Student: The target is the integrase DNA-binding domain-containing protein from Acidobacteriaceae, with this sequence: MELTIKEIENAKPRDKRYKMADGGGVCLLISPSGAKLWVWRYRIGGAEKNMAFGEYLLVTLKEARELHFAARKTLDSGIDPMAELPNAFLS
The starting template is an antibody Fv, heavy then light chain: VH: EVQLVESGGSVVQPGRALRLSCAASGISISINIMYWVRQAPGKGLEWLGYILPLGGNTYYADSVKGRFTISRDNSKNTLYLQMNSLRIEDTAVYYCAKINPLRPLDEPEERVWGQGTTVTVSS VL: QSVLTQPRSVSGSPGQSVTISCTGTSSGVGGYFYVSWYQQHPGKAPKFMIYDTSIRASGVPDRFSGSKSGNTASLIISGLQAEDEADYYCSSIISGGEEVFGGGTQLTVL

Predicted starting complex, target first:
């Protein structure tokens, strides 16, 4: 289920950090301070990996989805986006 | 290793223009939020604006809006600050910075600043 | 508009602890207050020290720590050393991605 801006802005911190899913392995990680971080979980070569895309205030919902699309395209080509960060996002 | 190197600072007269460059290595500027920040002599830090990843939308502080333009050249991995209609109060050290790096989640965040380039506006 | 207020100066002796405060209004995503801290030696670029109020950036010694209570964040430097003499800035990112800096605090090590 895709996140809305209203859901993101209404999200309250808890005693422990938690995740709100946006889809495709992308989630918003909510810290106890109230800080919100974009995270993408993916698999390559049987290994699970997690990449941060940046803090919500600096990286908008639209941009997080754009970063995910670009990283997914690299992953689908057989290249680990984390191992090729400078090149992973060149289109 | 991410490295940012500013250049183009000089002494110029009021009303003139100057373009600053920020050459990046170790990361692609097209996929990062890039900031410009300045510091007048003996003063604090002042955010000037930023350029968003991918689409390249820009935002500016009110103090420079309409006079300064942030742009980038992805083929040279270089960020620019075009400064027009320079004023004496624009005298400062100008820093570029990367604020929200792409990173593995289990590593601490890093924010990278260049060493700065000095602009002096005087008659 | 959010303003981050810092004392103009603080001082301490080697081996002591000092605290630098940063007071703001609750603004940011969801109205929660959290800050970053930067260290700046004379003639050098700011160095990123702490983010999300209390998380140390890479390579920052654990004698630097951060906390908050309400709308006041604190940078705590324990075991004060001569090289800690510098200017310290808090910052917060507000709606629209703008970064707001405090006025800076000059730390003198006596």
Every structure here, and every verdict on binding, comes from computed predictions, not from laboratory measurement. Residues are numbered straight along each chain. Trial 1 combines heavy L54K in CDR-H2, heavy R103Y in CDR-H3 and light Y34F in CDR-L1. Does this trio weaken binding?

Tutor: Yes, the prediction is far weaker binding, so the template stays. In the template, heavy L54 packs on target L67, heavy R103 pairs backbone to backbone with target A52 and packs on it, and light Y34 packs on target A35 and E55 and hydrogen-bonds to E55. The variant gives no trustworthy pose, so its contacts can't be read. A charged lysine probably suits greasy L67 poorly, but the trial can't separate the three mutations.

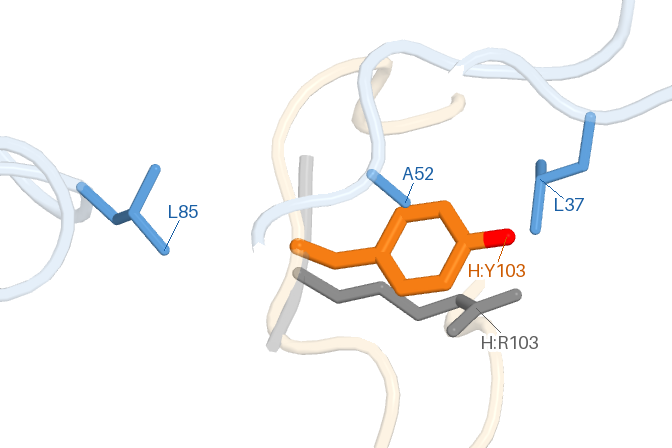
Heavy R103Y, with the old side chain in gray, the new one in orange and target residues L37, A52 and L85 in blue. Here and below, any dashes link polar atoms that lie close in one sampled model; only those that persist from model to model count as bonds in the text.

Student: Trial 2 joins light V29I in CDR-L1, D52Q in CDR-L2 and S95M in CDR-L3. A help, a hindrance, or neither?

Tutor: A serious hindrance, by prediction; the template is unchanged. There, light V29 packs on target Y56 and L57, D52 hydrogen-bonds to target S33, and S95 only grazes L57. Again the variant's pose is too uncertain to interpret. Glutamine can also hydrogen-bond, and isoleucine is close to valine, so the contacts don't explain the size of the drop.

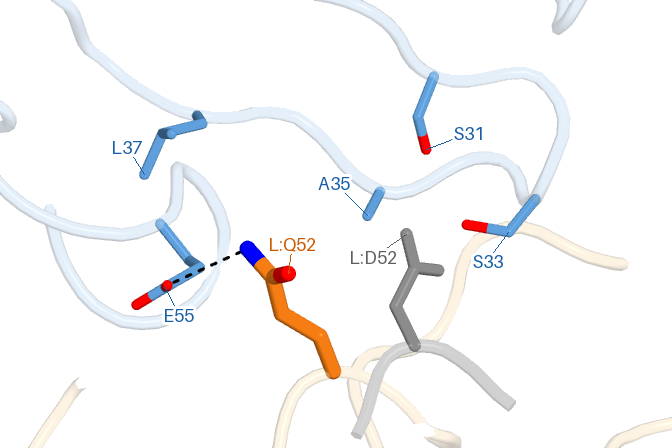
Light D52Q, with target residues S31, S33, A35, L37 and E55.

Student: I need a binder at least as good as the template. Does light G97L, a single mutation in CDR-L3, clear that bar in trial 3?

Tutor: No, it is predicted to fall far short, and the template stays. G97 sits lightly against target L57 and L58. No reliable pose emerges with leucine, though this mutation stands alone, so the loss is its own. Leucine is greasy like its neighbors, so the likelier problem is its bulk where glycine has no side chain.

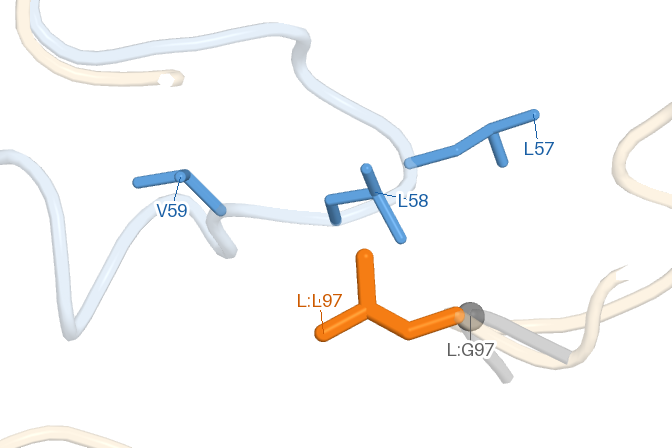
Light G97L, the variant laid onto the earlier design's pose, with target residues L57, L58 and V59.

Student: Trial 4 is light V29P, in CDR-L1. Does it weaken binding?

Tutor: No, predicted binding looks about the same, and the template is kept. V29 packs on target Y56 and L57, while P29 has no steady contact with the target. Next door, the backbone of light G30 gains a hydrogen bond to target K36, which may offset the lost packing.

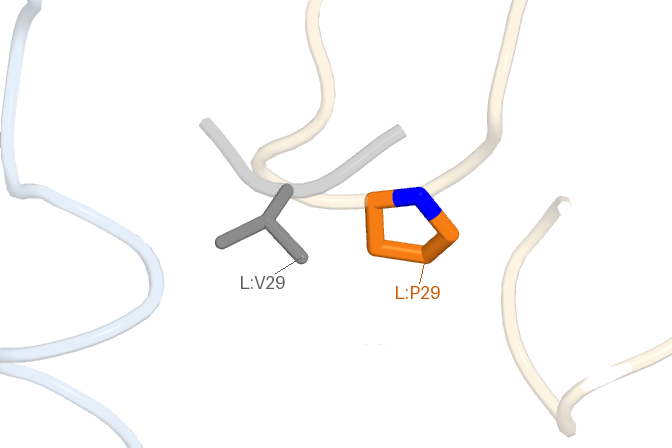
Light V29P, the old binder laid onto the new pose, with no target residue close enough to be drawn.

Student: What is the verdict on heavy S28K, in CDR-H1, for trial 5?

Tutor: Neither help nor hindrance: the model ranks it about level, so the template remains. S28 lightly touches target P86 and L90; K28 lightly touches E84 and P86. Lysine's charge is opposite to that of E84, but so slight a contact probably adds little. Elsewhere, heavy L105 gains packing on target L29.

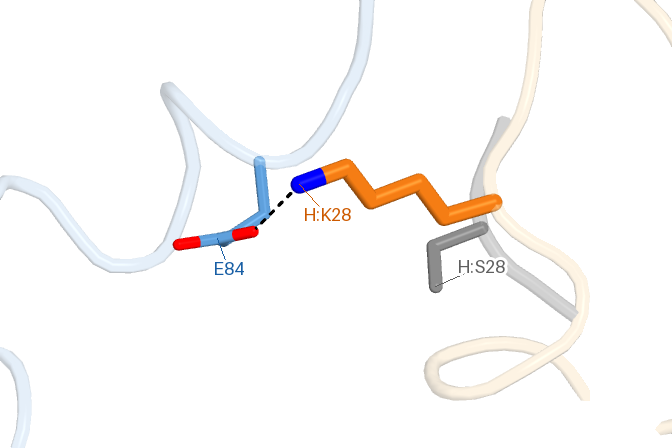
Heavy S28K, the old binder laid onto the new pose, with target residue E84.

Student: Trial 6 pairs heavy R111T in CDR-H3 with light Y34P in CDR-L1. Is the result at least as good as the template?

Tutor: No, it is predicted to be far worse, and the template stands. Position 111 has no steady target contact before or after. Light Y34 packs on target A35 and E55 and hydrogen-bonds to E55; P34 keeps only A35. The whole pose also shifts: heavy I31 and L102 both lose target F89, and light Y32 loses P13. Losing that greasy packing probably hurts, but which mutation causes the shift is unresolved.

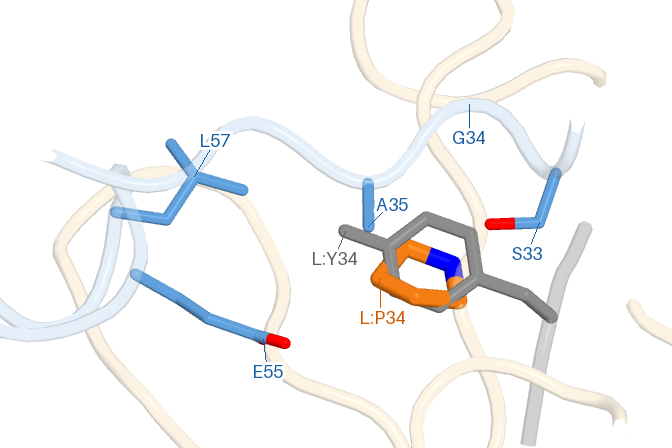
Light Y34P, with target residues S33, G34, A35, E55 and L57.

Student: Does heavy M34L, in CDR-H1, weaken binding in trial 7?

Tutor: No, it is predicted to strengthen it, and the M34L design becomes the template. Neither M34 nor L34 steadily touches the target. The differences lie nearby: heavy I31 gains packing on target L85, and heavy L54 gains F89. The benefit is therefore probably indirect, through the greasy residues around it.

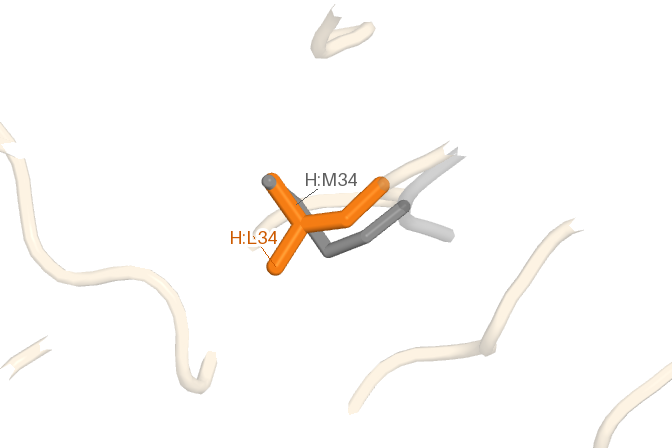
Heavy M34L, with no target residue close enough to be drawn.

Student: On that template, trial 8 makes heavy L54F in CDR-H2. Help, hindrance or neither?

Tutor: A hindrance, according to the prediction, so the M34L template stays. L54 packs on target L67 and F89. F54 keeps L67 and reaches A70 and A71, but gives up F89, and heavy I31 loses L85. Phenylalanine is greasy too, so the trouble is more likely its size and fit here than its polarity.

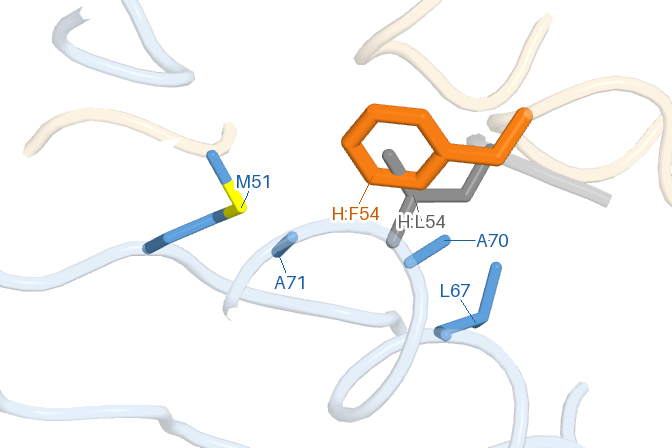
Heavy L54F, the old binder laid onto the new pose, with target residues M51, L67, A70 and A71.

Student: Trial 9 combines heavy L105F in CDR-H3 with light I93D in CDR-L3. Does that variant clear the bar?

Tutor: No, it is expected to fall far below it; the template holds. Heavy L105 packs on target V39 and N50 and pairs with N50 backbone to backbone, while light I93 packs on target L57 and L58. The variant's pose can't be trusted. A charged aspartate probably sits badly against two leucines, though L105F may share the blame.

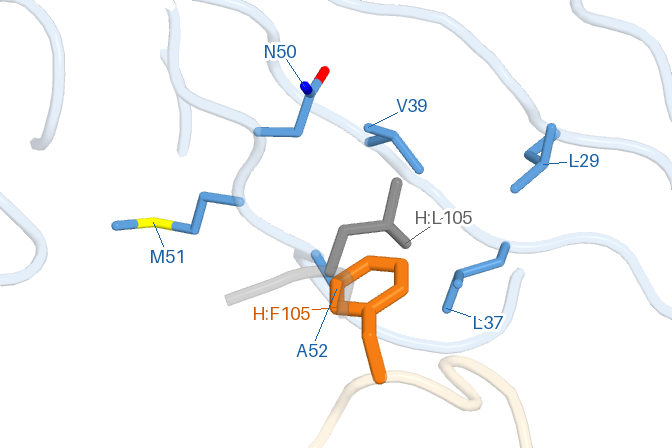
Heavy L105F, the variant laid onto the earlier design's pose, with target residues L29, L37, V39, N50, M51 and A52.

Student: Trial 10 is heavy L102I in CDR-H3 plus light T53D in CDR-L2. Does the pair weaken binding?

Tutor: No, predicted binding improves, and both mutations enter the template. Heavy L102 packs on target F53, L67 and F89; I102 packs on M51, L85 and F89. It stays greasy among greasy residues, which probably suits the site. Light D53 just touches target S33, where T53 has no steady contact. There are costs: light D52 loses its hydrogen bond to S33 and lies near the like charge of target E55, and light Y32 loses G34. Light Y34 gains S33. The two mutations' shares can't be separated.

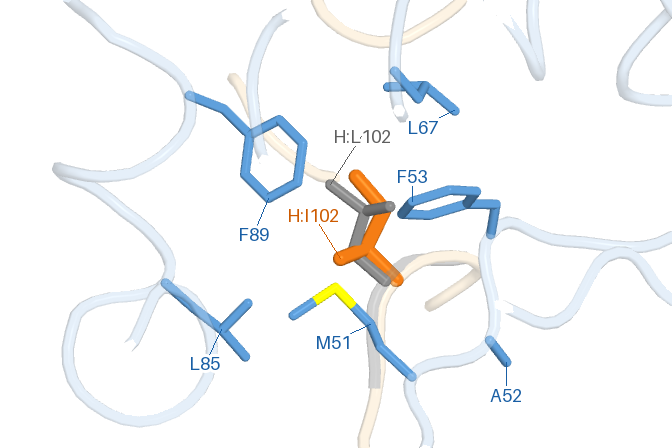
Heavy L102I, with target residues M51, A52, F53, L67, L85 and F89.

Student: Trial 11 brings heavy P53I and L54F, both in CDR-H2, together with light Y34S in CDR-L1. What is the verdict?

Tutor: A help, by prediction, and all three join the template. Heavy P53 has no steady contact, whereas I53 packs on target E63 and L67; that new greasy contact with L67 may contribute. F54 keeps L67 but loses F89. Light S34 keeps only A35, giving up S33, G34, E55 and the hydrogen bond to E55. Meanwhile light D52 regains its bond to S33 and is no longer close to E55. Heavy I31 loses F89, and heavy L52 loses E63. L54F ranks worse alone in trial 8, so its effect seems to depend on the surroundings.

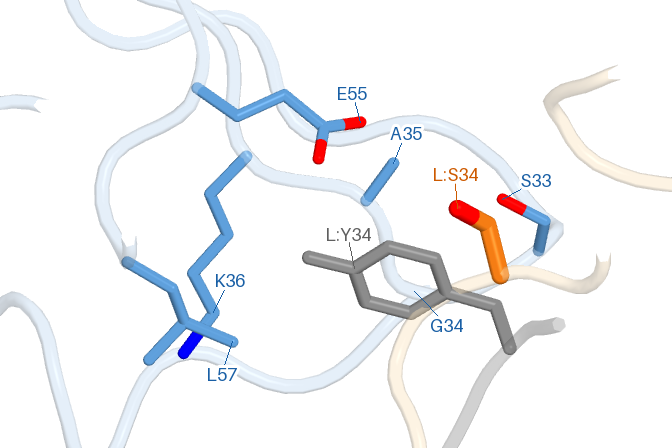
Light Y34S, with target residues S33, G34, A35, K36, E55 and L57.

Student: Is light F33Y, in CDR-L1, at least as good as this template in trial 12?

Tutor: Yes, it is predicted to match it but not beat it, so the template doesn't change. F33 lightly touches target S33; Y33 touches S33 and L57, just as lightly. Light S34 also gains packing on S33. The added hydroxyl brings no listed hydrogen bond, which fits the small effect.

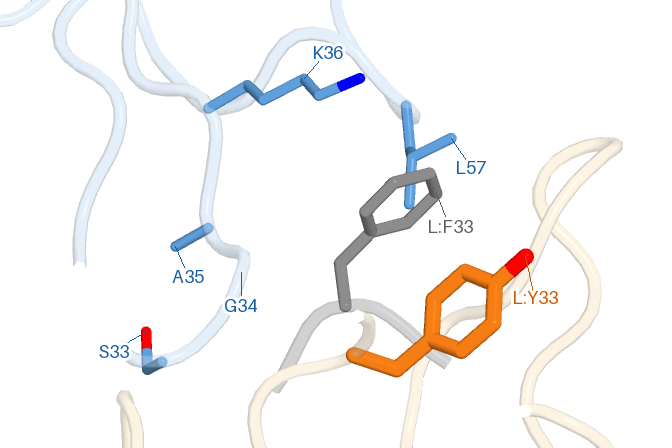
Light F33Y, with target residues S33, G34, A35, K36 and L57.

Student: Trial 13 takes heavy I31L in CDR-H1, G55E in CDR-H2 and E109D in CDR-H3. Do they weaken binding together?

Tutor: Yes, severely, in the model's ranking, and the template stays. Heavy I31 packs on target P86, but L31 only brushes L85 and F89. Heavy position 55 has no steady contact either way. Both E109 and D109 lie near the like charge of target E55, so that clash isn't relieved. Heavy I53 also loses E63. Weaker packing by the heavy chain may contribute, but no single mutation can be blamed.

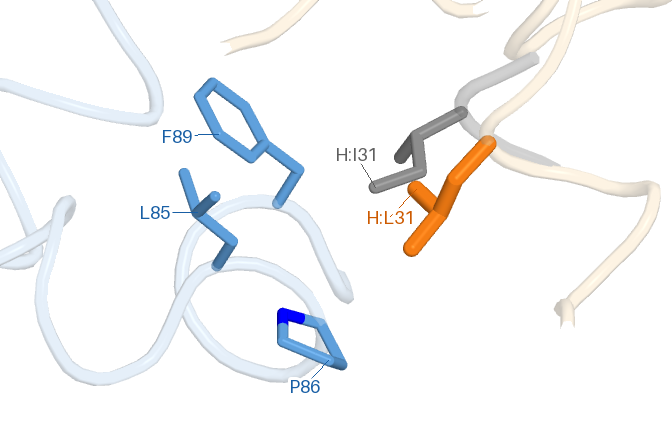
Heavy I31L, with target residues L85, P86 and F89.

Student: For trial 14, heavy I102G in CDR-H3 comes with light F33L in CDR-L1 and G96R in CDR-L3. Help, hindrance or neither?

Tutor: A large hindrance, by prediction; the template is retained. Heavy I102 packs on target M51, L67, L85 and F89, and G102 has no steady contact. Glycine lacks a side chain to fill that greasy area, a likely part of the loss. Light L33 still just touches S33, and R96 gains packing on target T60. The pose shifts: heavy I31 trades P86 for M51 and M82, I33 loses L58, and I53 loses E63. Heavy Y50 gains a hydrogen bond to the backbone of L58, evidently not enough to compensate.

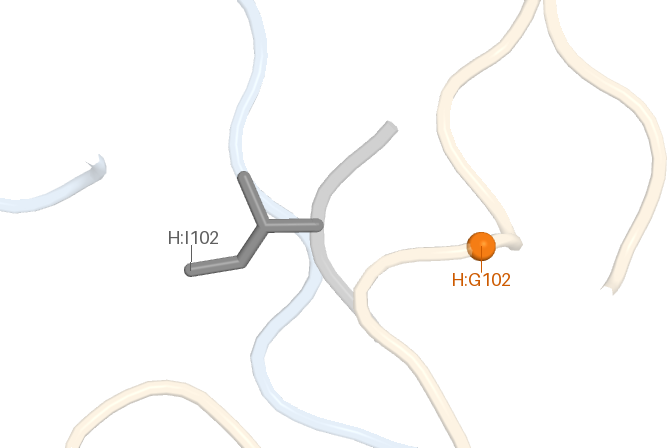
Heavy I102G, the old binder laid onto the new pose, with no target residue close enough to be drawn.

Student: Trial 15 changes heavy F54L in CDR-H2 and I102L in CDR-H3. Does this variant reach the template's level?

Tutor: No, it is predicted to fall short, and the template stays. L54 packs on target E63, E66, L67 and F89, more than F54's L67 alone. L102 keeps M51, L67 and L85 and gains F53, but loses F89, which heavy I31 picks up. Light D52 loses its hydrogen bond to S33, a possible cost. Overall, the contacts don't clearly explain the result.

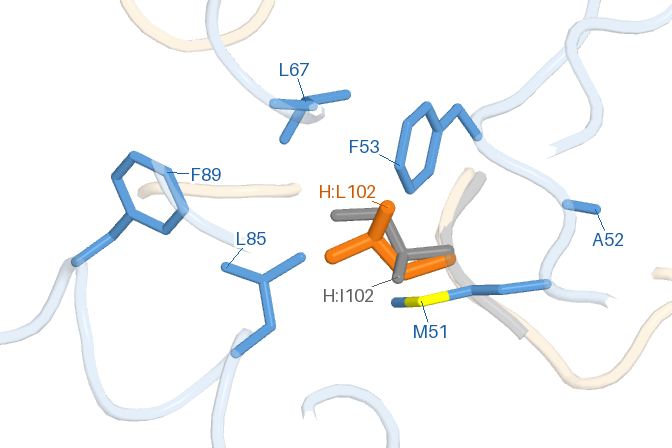
Heavy I102L, with target residues M51, A52, F53, L67, L85 and F89.

Student: Trial 16 has heavy Y50M in CDR-H2, heavy R103H in CDR-H3 and light S34G in CDR-L1. Do these weaken binding?

Tutor: Yes, the prediction is weaker binding, so the template is kept. Heavy M50 still packs on target L58, as Y50 does. H103 keeps both the packing on A52 and the backbone pairing with it. Light S34 packs on A35, but G34 has no steady contact. That is the only listed loss and may contribute, though the trial doesn't isolate it.

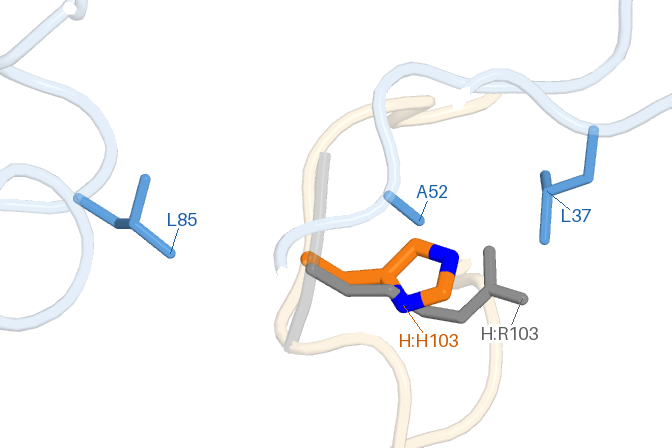
Heavy R103H, with target residues L37, A52 and L85.

Student: So which design ends up best?

Tutor: The one from trial 11, predicted to rank far better than the start. It carries heavy M34L, P53I, L54F and L102I, and light Y34S and T53D: VH: EVQLVESGGSVVQPGRALRLSCAASGISISINILYWVRQAPGKGLEWLGYILIFGGNTYYADSVKGRFTISRDNSKNTLYLQMNSLRIEDTAVYYCAKINPIRPLDEPEERVWGQGTTVTVSS VL: QSVLTQPRSVSGSPGQSVTISCTGTSSGVGGYFSVSWYQQHPGKAPKFMIYDDSIRASGVPDRFSGSKSGNTASLIISGLQAEDEADYYCSSIISGGEEVFGGGTQLTVL

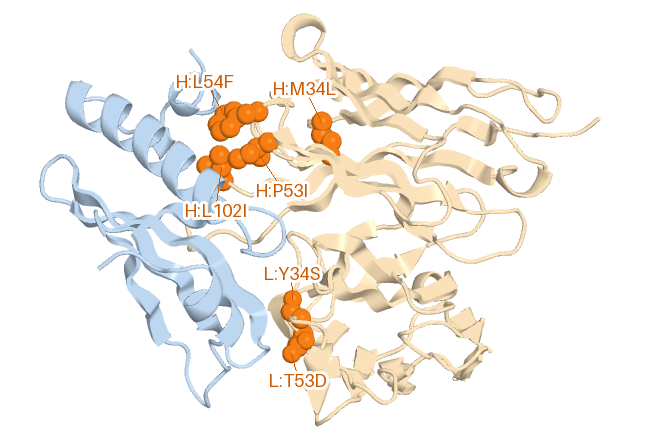
The whole final complex, with the target pale blue, the binder pale orange and the side chains that differ from the start as orange spheres.

Student: What does this target want from a binder?

Tutor: The predictions favor a greasy heavy-chain surface. Position 102 wants a mid-sized greasy side chain, here isoleucine, among target M51, L67, L85 and F89; the set containing glycine there does badly. Positions 53 and 54 suit greasy residues over L67, but leucine or phenylalanine at 54 has to be judged with its neighbors. Heavy I31 and I33 add packing on P86 and L58. Around them, the CDR-H3 backbone pairs with target N50, A52 and G54, so that loop's shape is worth preserving.

On the light chain, I93 offers greasy packing to L57 and L58, and aspartate there appears only in a failing pair. D52 hydrogen-bonds to S31 and S33, but acidic groups are best kept away from target E55. Position 34 accepts serine in the best design, so tyrosine's bond to E55 looks dispensable in that setting. The clearest thing to avoid is bulk at G97, where leucine alone is predicted to be very costly.